# A helical minibinder for the molybdopterin synthase sulfur carrier subunit

Let's begin with a tyrosine. It sits on a loop of our target, the molybdopterin synthase sulfur carrier subunit from Burkholderiaceae, beside strands that display phenylalanine, leucine and methionine. Across this surface lie two helices of a 90-residue minibinder.

Here is the target: MQVTLKLFASLASYLPSNKKNSIEADIELADGSTIGDVISLYKIPSKSAHLVMVNGVYIKPEECDQYALKSNDALAICPPVAGG

And here is the starting binder: SKRRKLRELRQKIRQMRREIREMLRMYDRRARLIRRLKRQLRREGGNEALRKKIRDLIKRNREMRRLMIKVIRGMIRKIMNEYREIMREQ

Every structure and outcome we discuss is computed, from an assessment of the modelled interface, and none is measured.

Our tyrosine is the target's Tyr58, and it faces the binder's second helix. The first helix runs past the target's Phe8 and Ile23, and both helices reach its Met53. Each round makes one or two substitutions in the running best, which at first is the starting binder.

## The second helix, from its middle outward

Round one is M68S+G74N, and it ranks far lower than the start. The binder's Met68 rests against Leu51 and Met53 on a target strand, while its Gly74 only grazes the target's Val81. The variant has no reliable placement on the target. Serine probably leaves a greasy patch uncovered, but with two substitutions we cannot assign the blame.

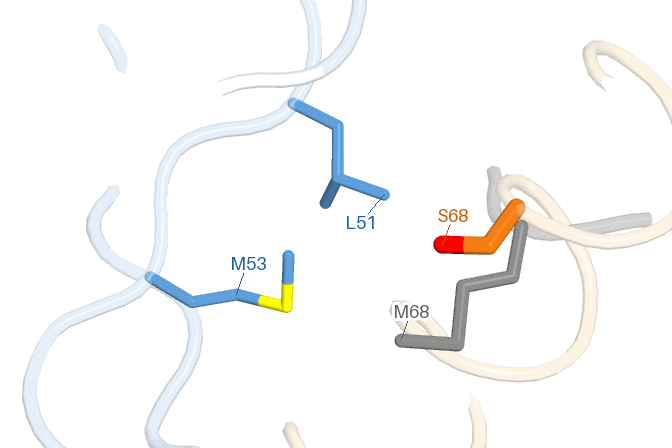
M68S laid onto the earlier design's pose, with the old side chain gray, the new one orange, and target Leu51 and Met53 blue. Each close-up shows one of several predicted models, with close polar atoms joined by dashes; the text follows the consensus of the predictions, so the two can differ.

Next comes M68Y alone, and predicted binding is much weaker. Tyrosine has plenty of surface to offer the target's Leu51 and Met53, yet the model can no longer settle on a complex. A rigid ring may be unable to fit where a flexible methionine does.

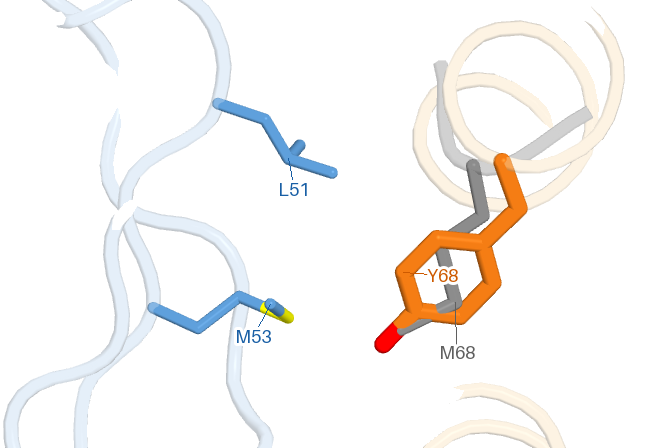
M68Y beside the target's Leu51 and Met53.

V71F+G74F is predicted to be severely damaging. The binder's Val71 normally touches the target's Cys78, with Gly74 about a turn farther along the helix. With phenylalanine at both positions, the docking becomes uncertain. Crowding is a reasonable guess, though either ring could be responsible.

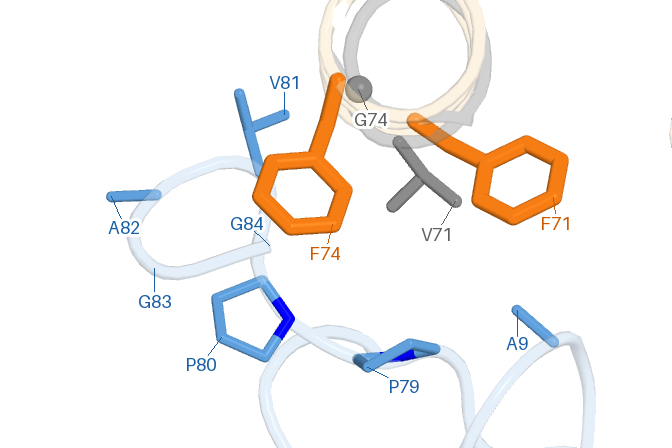
V71F+G74F laid onto the earlier design's pose, near target Ala9 and the stretch from Pro79 to Gly84.

With R77P, the design ranks far lower. The binder's Arg77 has no lasting contact with the target, but the proline variant cannot be placed with confidence. Proline lacks the backbone hydrogen that a helix uses for bonding, so it plausibly distorts the second helix.

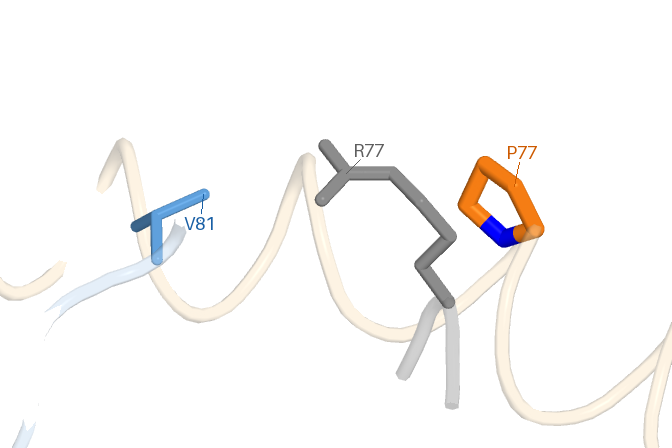
R77P with the target's Val81.

Back at binder position 68, M68R is expected to hurt badly. Methionine's packing against the target's Leu51 and Met53 gives way to an unresolved complex, perhaps because a charge is costly to bury there. Taken together, the variants at this position suggest a need for a flexible, nonpolar side chain.

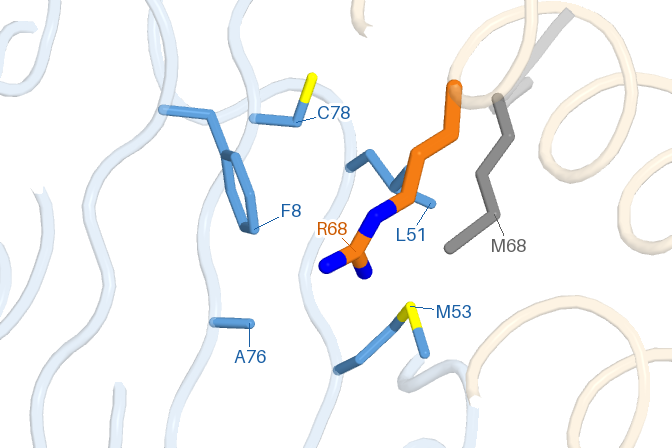
M68R among target Phe8, Leu51, Met53, Ala76 and Cys78.

K78L is predicted to bind far worse. Lys78, on the binder's second helix, makes no consistent contact with the target, and the leucine variant yields no dependable complex to inspect. The contacts do not explain this loss.

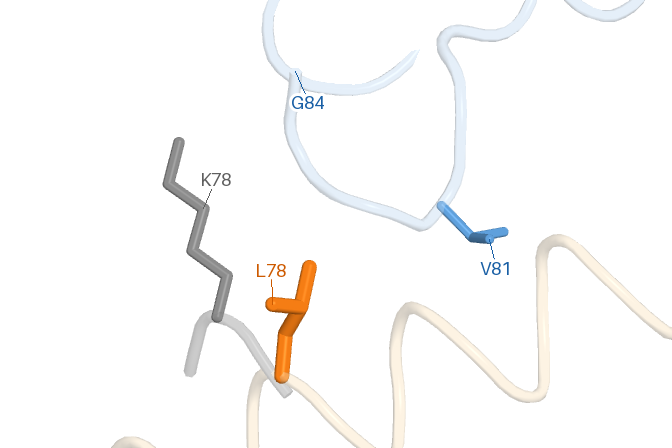
K78L with the target's Val81 and Gly84.

## Polar positions on both helices

Now take E22F+K70Q, which ranks lower. On the first helix, Glu22 forms a salt bridge with the target's Lys6 and leans on its Phe8; on the second, Lys70 lies against the target's Val81. How the variant would sit is unclear. Losing the charge pair could matter, but this round does not separate the two substitutions.

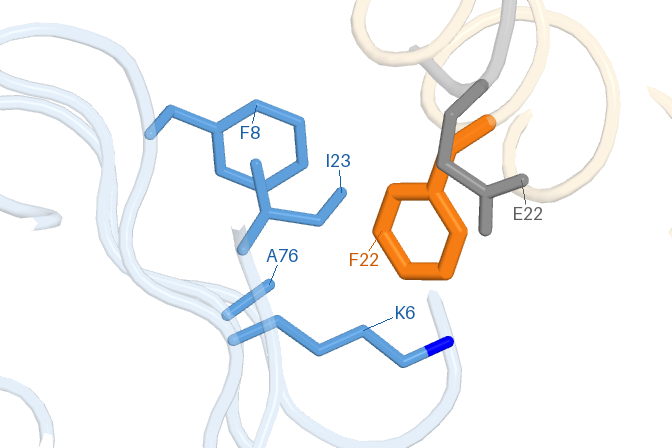
E22F near target Lys6, Phe8, Ile23 and Ala76.

K59E is predicted to be advantageous, and it becomes part of the running best. Neither lysine nor glutamate at this second-helix position keeps hold of the target, so direct contacts offer no explanation. The binder is rich in arginine and lysine, and an acidic residue might ease repulsion within its own helix.

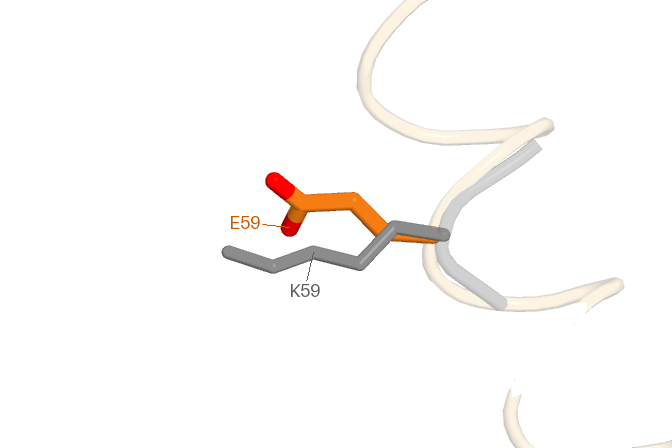
K59E, with no target residue close enough to draw.

On that background, Q11G ranks about the same, and we keep Gln11. This position early in the binder's first helix has no steady contact with the target before or after. Glycine tends to loosen helices, but any such cost goes unseen here.

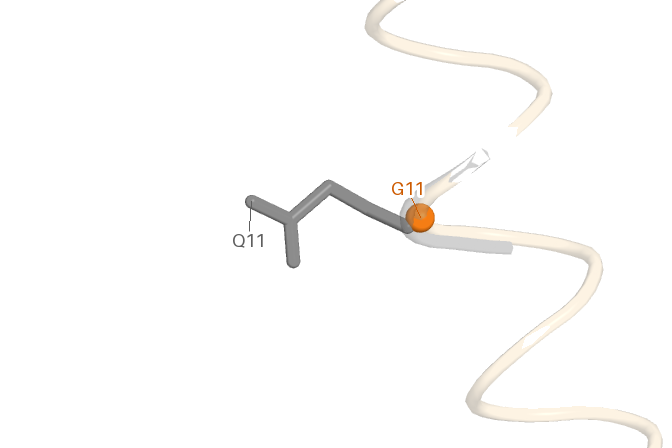
Q11G, with no target residue near enough to appear.

## Around the target's tyrosine

R60Q makes predicted binding much weaker. Arg60, on the binder's second helix, hydrogen-bonds to the backbone of the target's Tyr58 and forms a salt bridge with the target's Glu63. With glutamine, no trustworthy arrangement emerges. Being shorter and neutral, it cannot supply the salt bridge and may fall short of the backbone too.

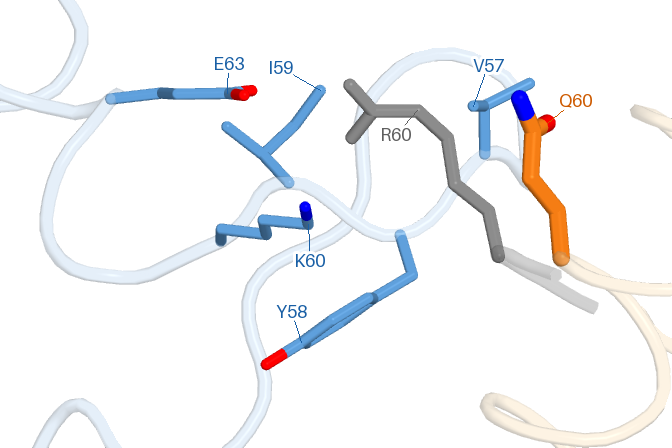
R60Q beside target Val57, Tyr58, Ile59, Lys60 and Glu63.

Two turns along the helix, L67Y ranks far below the running best. The binder's Leu67 nestles among the target's His50, Leu51 and Tyr58, whereas the tyrosine variant finds no convincing position. The likely reading is that a long ring with a polar tip fits this space poorly.

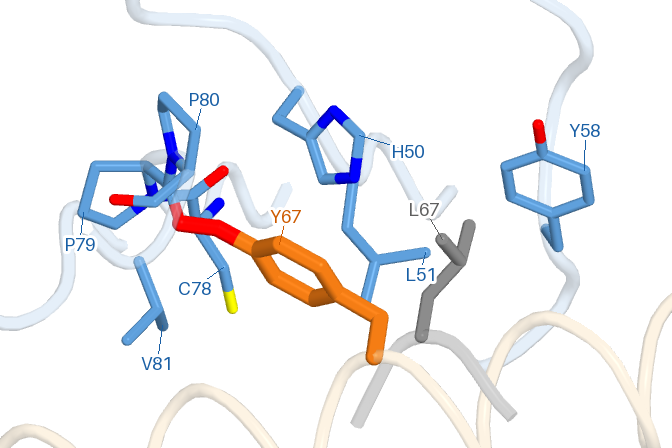
L67Y with target His50, Leu51, Tyr58 and the stretch from Cys78 to Val81.

At the same position, L67P is predicted to bind worse. Proline still meets the target's His50, Leu51 and Tyr58, and the binder's Val71 gains a contact with that same Leu51. Strain in the helix could account for the loss. Notice, though, that compact proline costs less here than tyrosine does.

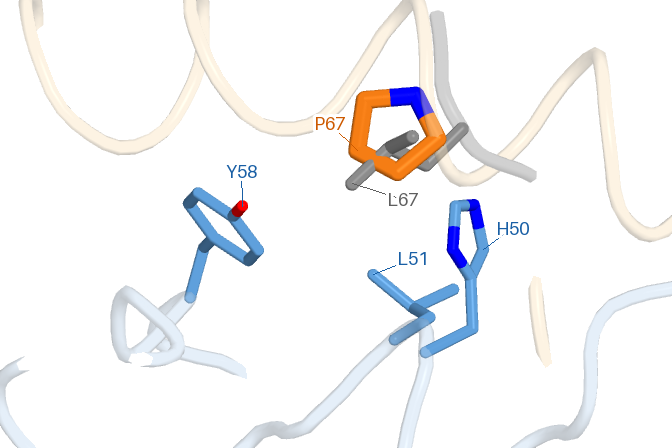
L67P against the target's His50, Leu51 and Tyr58.

What about R60K? It is predicted to be highly damaging. Arginine's links to the target's Tyr58 backbone and Glu63 are replaced by a complex too uncertain to read. Lysine keeps the positive charge, so charge alone seems insufficient. What both lysine and glutamine lack is arginine's reach and its broad guanidinium group, which can engage separate partners at once.

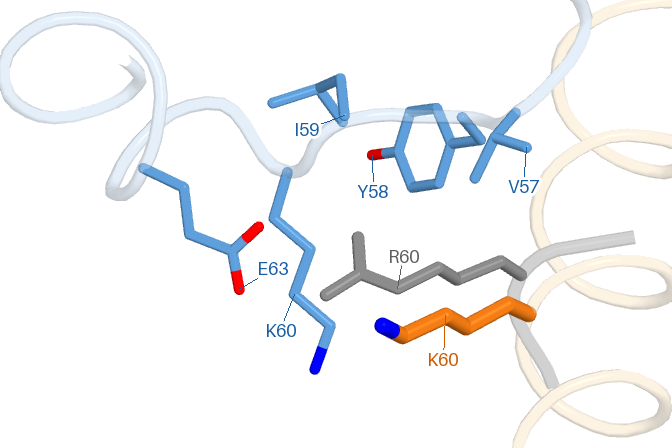
R60K near the target's Tyr58, Lys60 and Glu63.

L67M ranks much lower. Methionine touches the target's His50, Leu51 and Tyr58 just as leucine does, so the list of partners cannot tell us why. With tyrosine, proline and methionine all falling behind, we may infer that leucine's particular branched shape, on a regular helix, suits this spot.

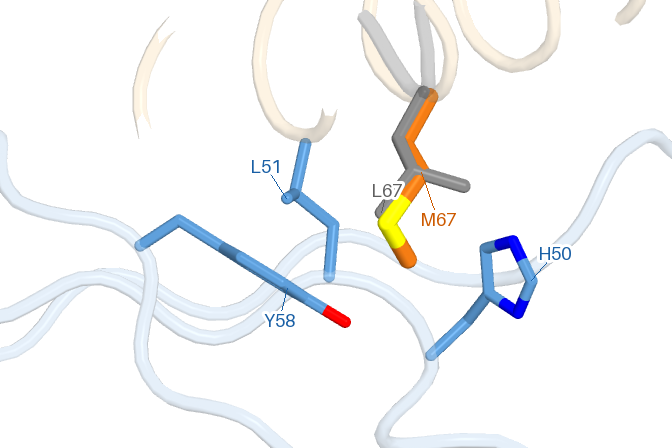
L67M among target His50, Leu51 and Tyr58.

## The first helix and the target's loops

R18F+M26I is predicted to bind better, and both substitutions are carried forward. The binder's Arg18 has no stable partner on the target, while Phe18 lies against the target's Ile23, which the binder's Glu22 now reaches as well. Going into this round, the binder's Met26 presses on the target's Phe8, Met53 and Ala76; Ile26 only brushes these and Gly56. Covering a nonpolar loop residue with a ring is an appealing explanation, but neither substitution is tested alone, so the credit belongs to the pair.

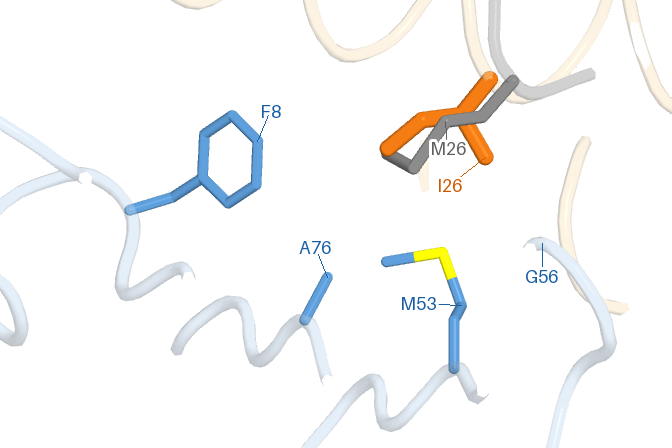
M26I with target Phe8, Met53, Gly56 and Ala76.

R30S is expected to help, and it joins the running best. The binder's Arg30 hydrogen-bonds to the backbone of the target's Asn55 and touches its Val57, whereas serine bonds to the backbone of the target's Gly56.

Other contacts shift too. The binder's Ile26 settles onto target Phe8, its Arg29 onto target Asn55, and its Arg60 onto target Tyr58, while its Leu67 loses target His50. A short polar side chain may let the helices seat more closely against this loop.

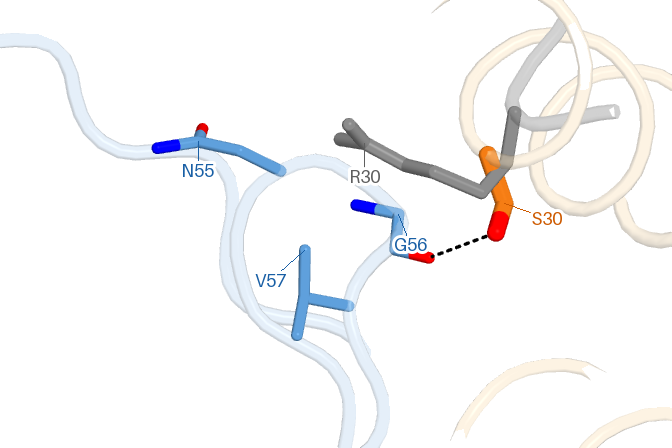
R30S beside the target's Asn55, Gly56 and Val57.

## Charged side chains around the rim

R29E is predicted to be tolerated, with no clear gain, so the binder keeps Arg29. Arginine and glutamate both lie against the target's Asn55. Because reversing the charge changes so little, this first-helix contact probably depends more on side-chain surface than on charge.

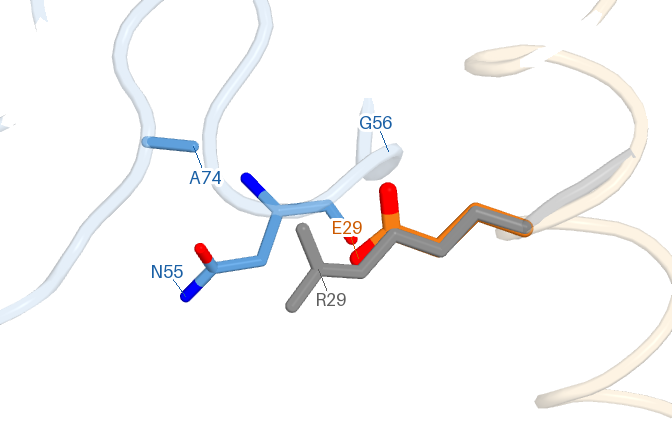
R29E near target Asn55, Gly56 and Ala74.

With K70L, predicted binding is essentially unchanged, and the running best stands. Leucine meets the target's Val81 as lysine does. The hydrocarbon stem of lysine presumably already supplies what that valine can use.

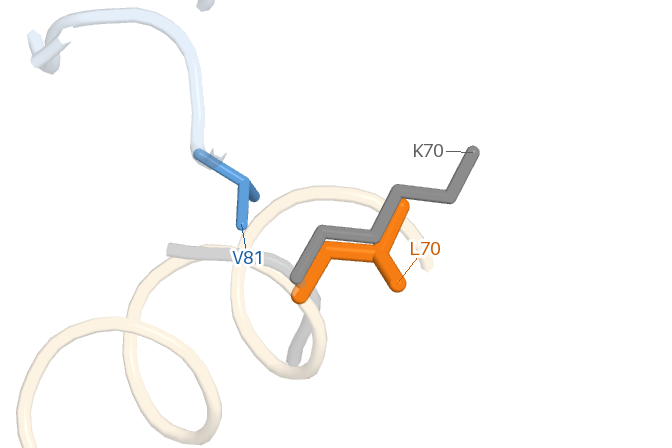
K70L next to the target's Val81.

E22R ranks about level with the running best and is not adopted. The binder's Glu22 pairs with the target's Lys6; arginine instead forms a salt bridge with the target's Glu24. Both rest on the target's Phe8 and Ile23. One charge pair appears to stand in for the other while the packing is preserved.

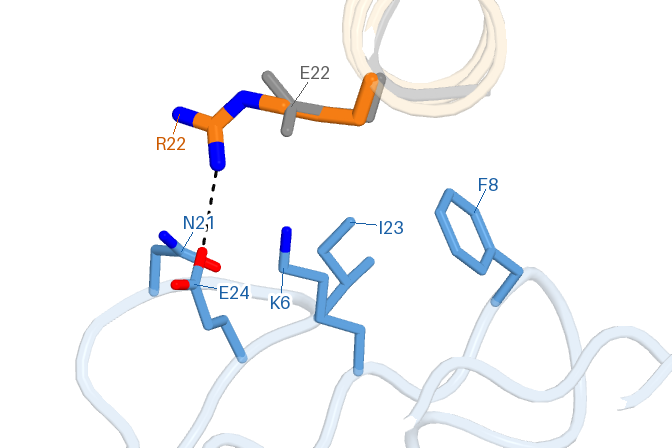
E22R with target Lys6, Phe8, Asn21, Ile23 and Glu24.

## The interface as a whole

The best design of the series carries R18F+M26I+R30S+K59E. It ranks far higher than the start, and its interface is predicted with confidence.

Here is its sequence: SKRRKLRELRQKIRQMRFEIREMLRIYDRSARLIRRLKRQLRREGGNEALRKKIRDLIERNREMRRLMIKVIRGMIRKIMNEYREIMREQ

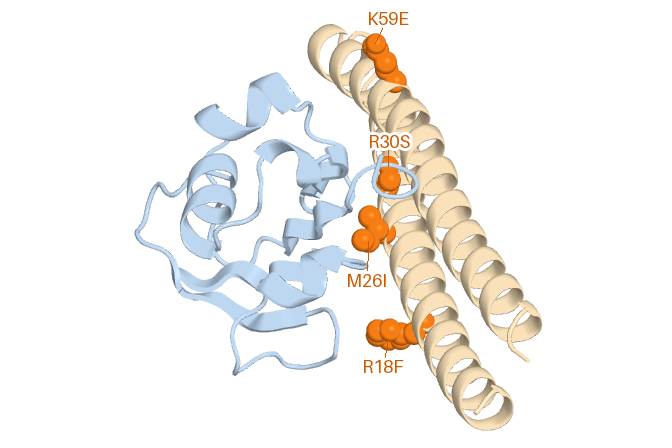
The whole final complex, with the target pale blue, the binder pale orange, and side chains that differ from the start as orange spheres.

So what does this target want? On the binder's second helix, the predictions favor arginine at 60, spanning the target's Tyr58 backbone and Glu63; leucine at 67, against the target's Leu51 and Tyr58; and methionine at 68, over the target's Met53. The binder's Met64 also lies on this patch, although no round varies it.

On the first helix, they favor phenylalanine at 18 together with isoleucine at 26, covering the target's Ile23, Phe8 and Met53, and a small hydrogen-bonding serine at 30. Binder position 22 accepts either glutamate or arginine, each with its own salt-bridge partner. There is also latitude for glutamate at 29 and leucine at 70. Away from the steady contacts, glutamate is preferred to lysine at binder position 59, and lysine to leucine at 78.

The predictions argue against proline in the second helix, tyrosine at 67 or 68, arginine at 68, and paired phenylalanines at 71 and 74. Around the target's tyrosine, they disfavor even similar side chains: lysine is a poor replacement for the binder's Arg60, as is methionine for its Leu67.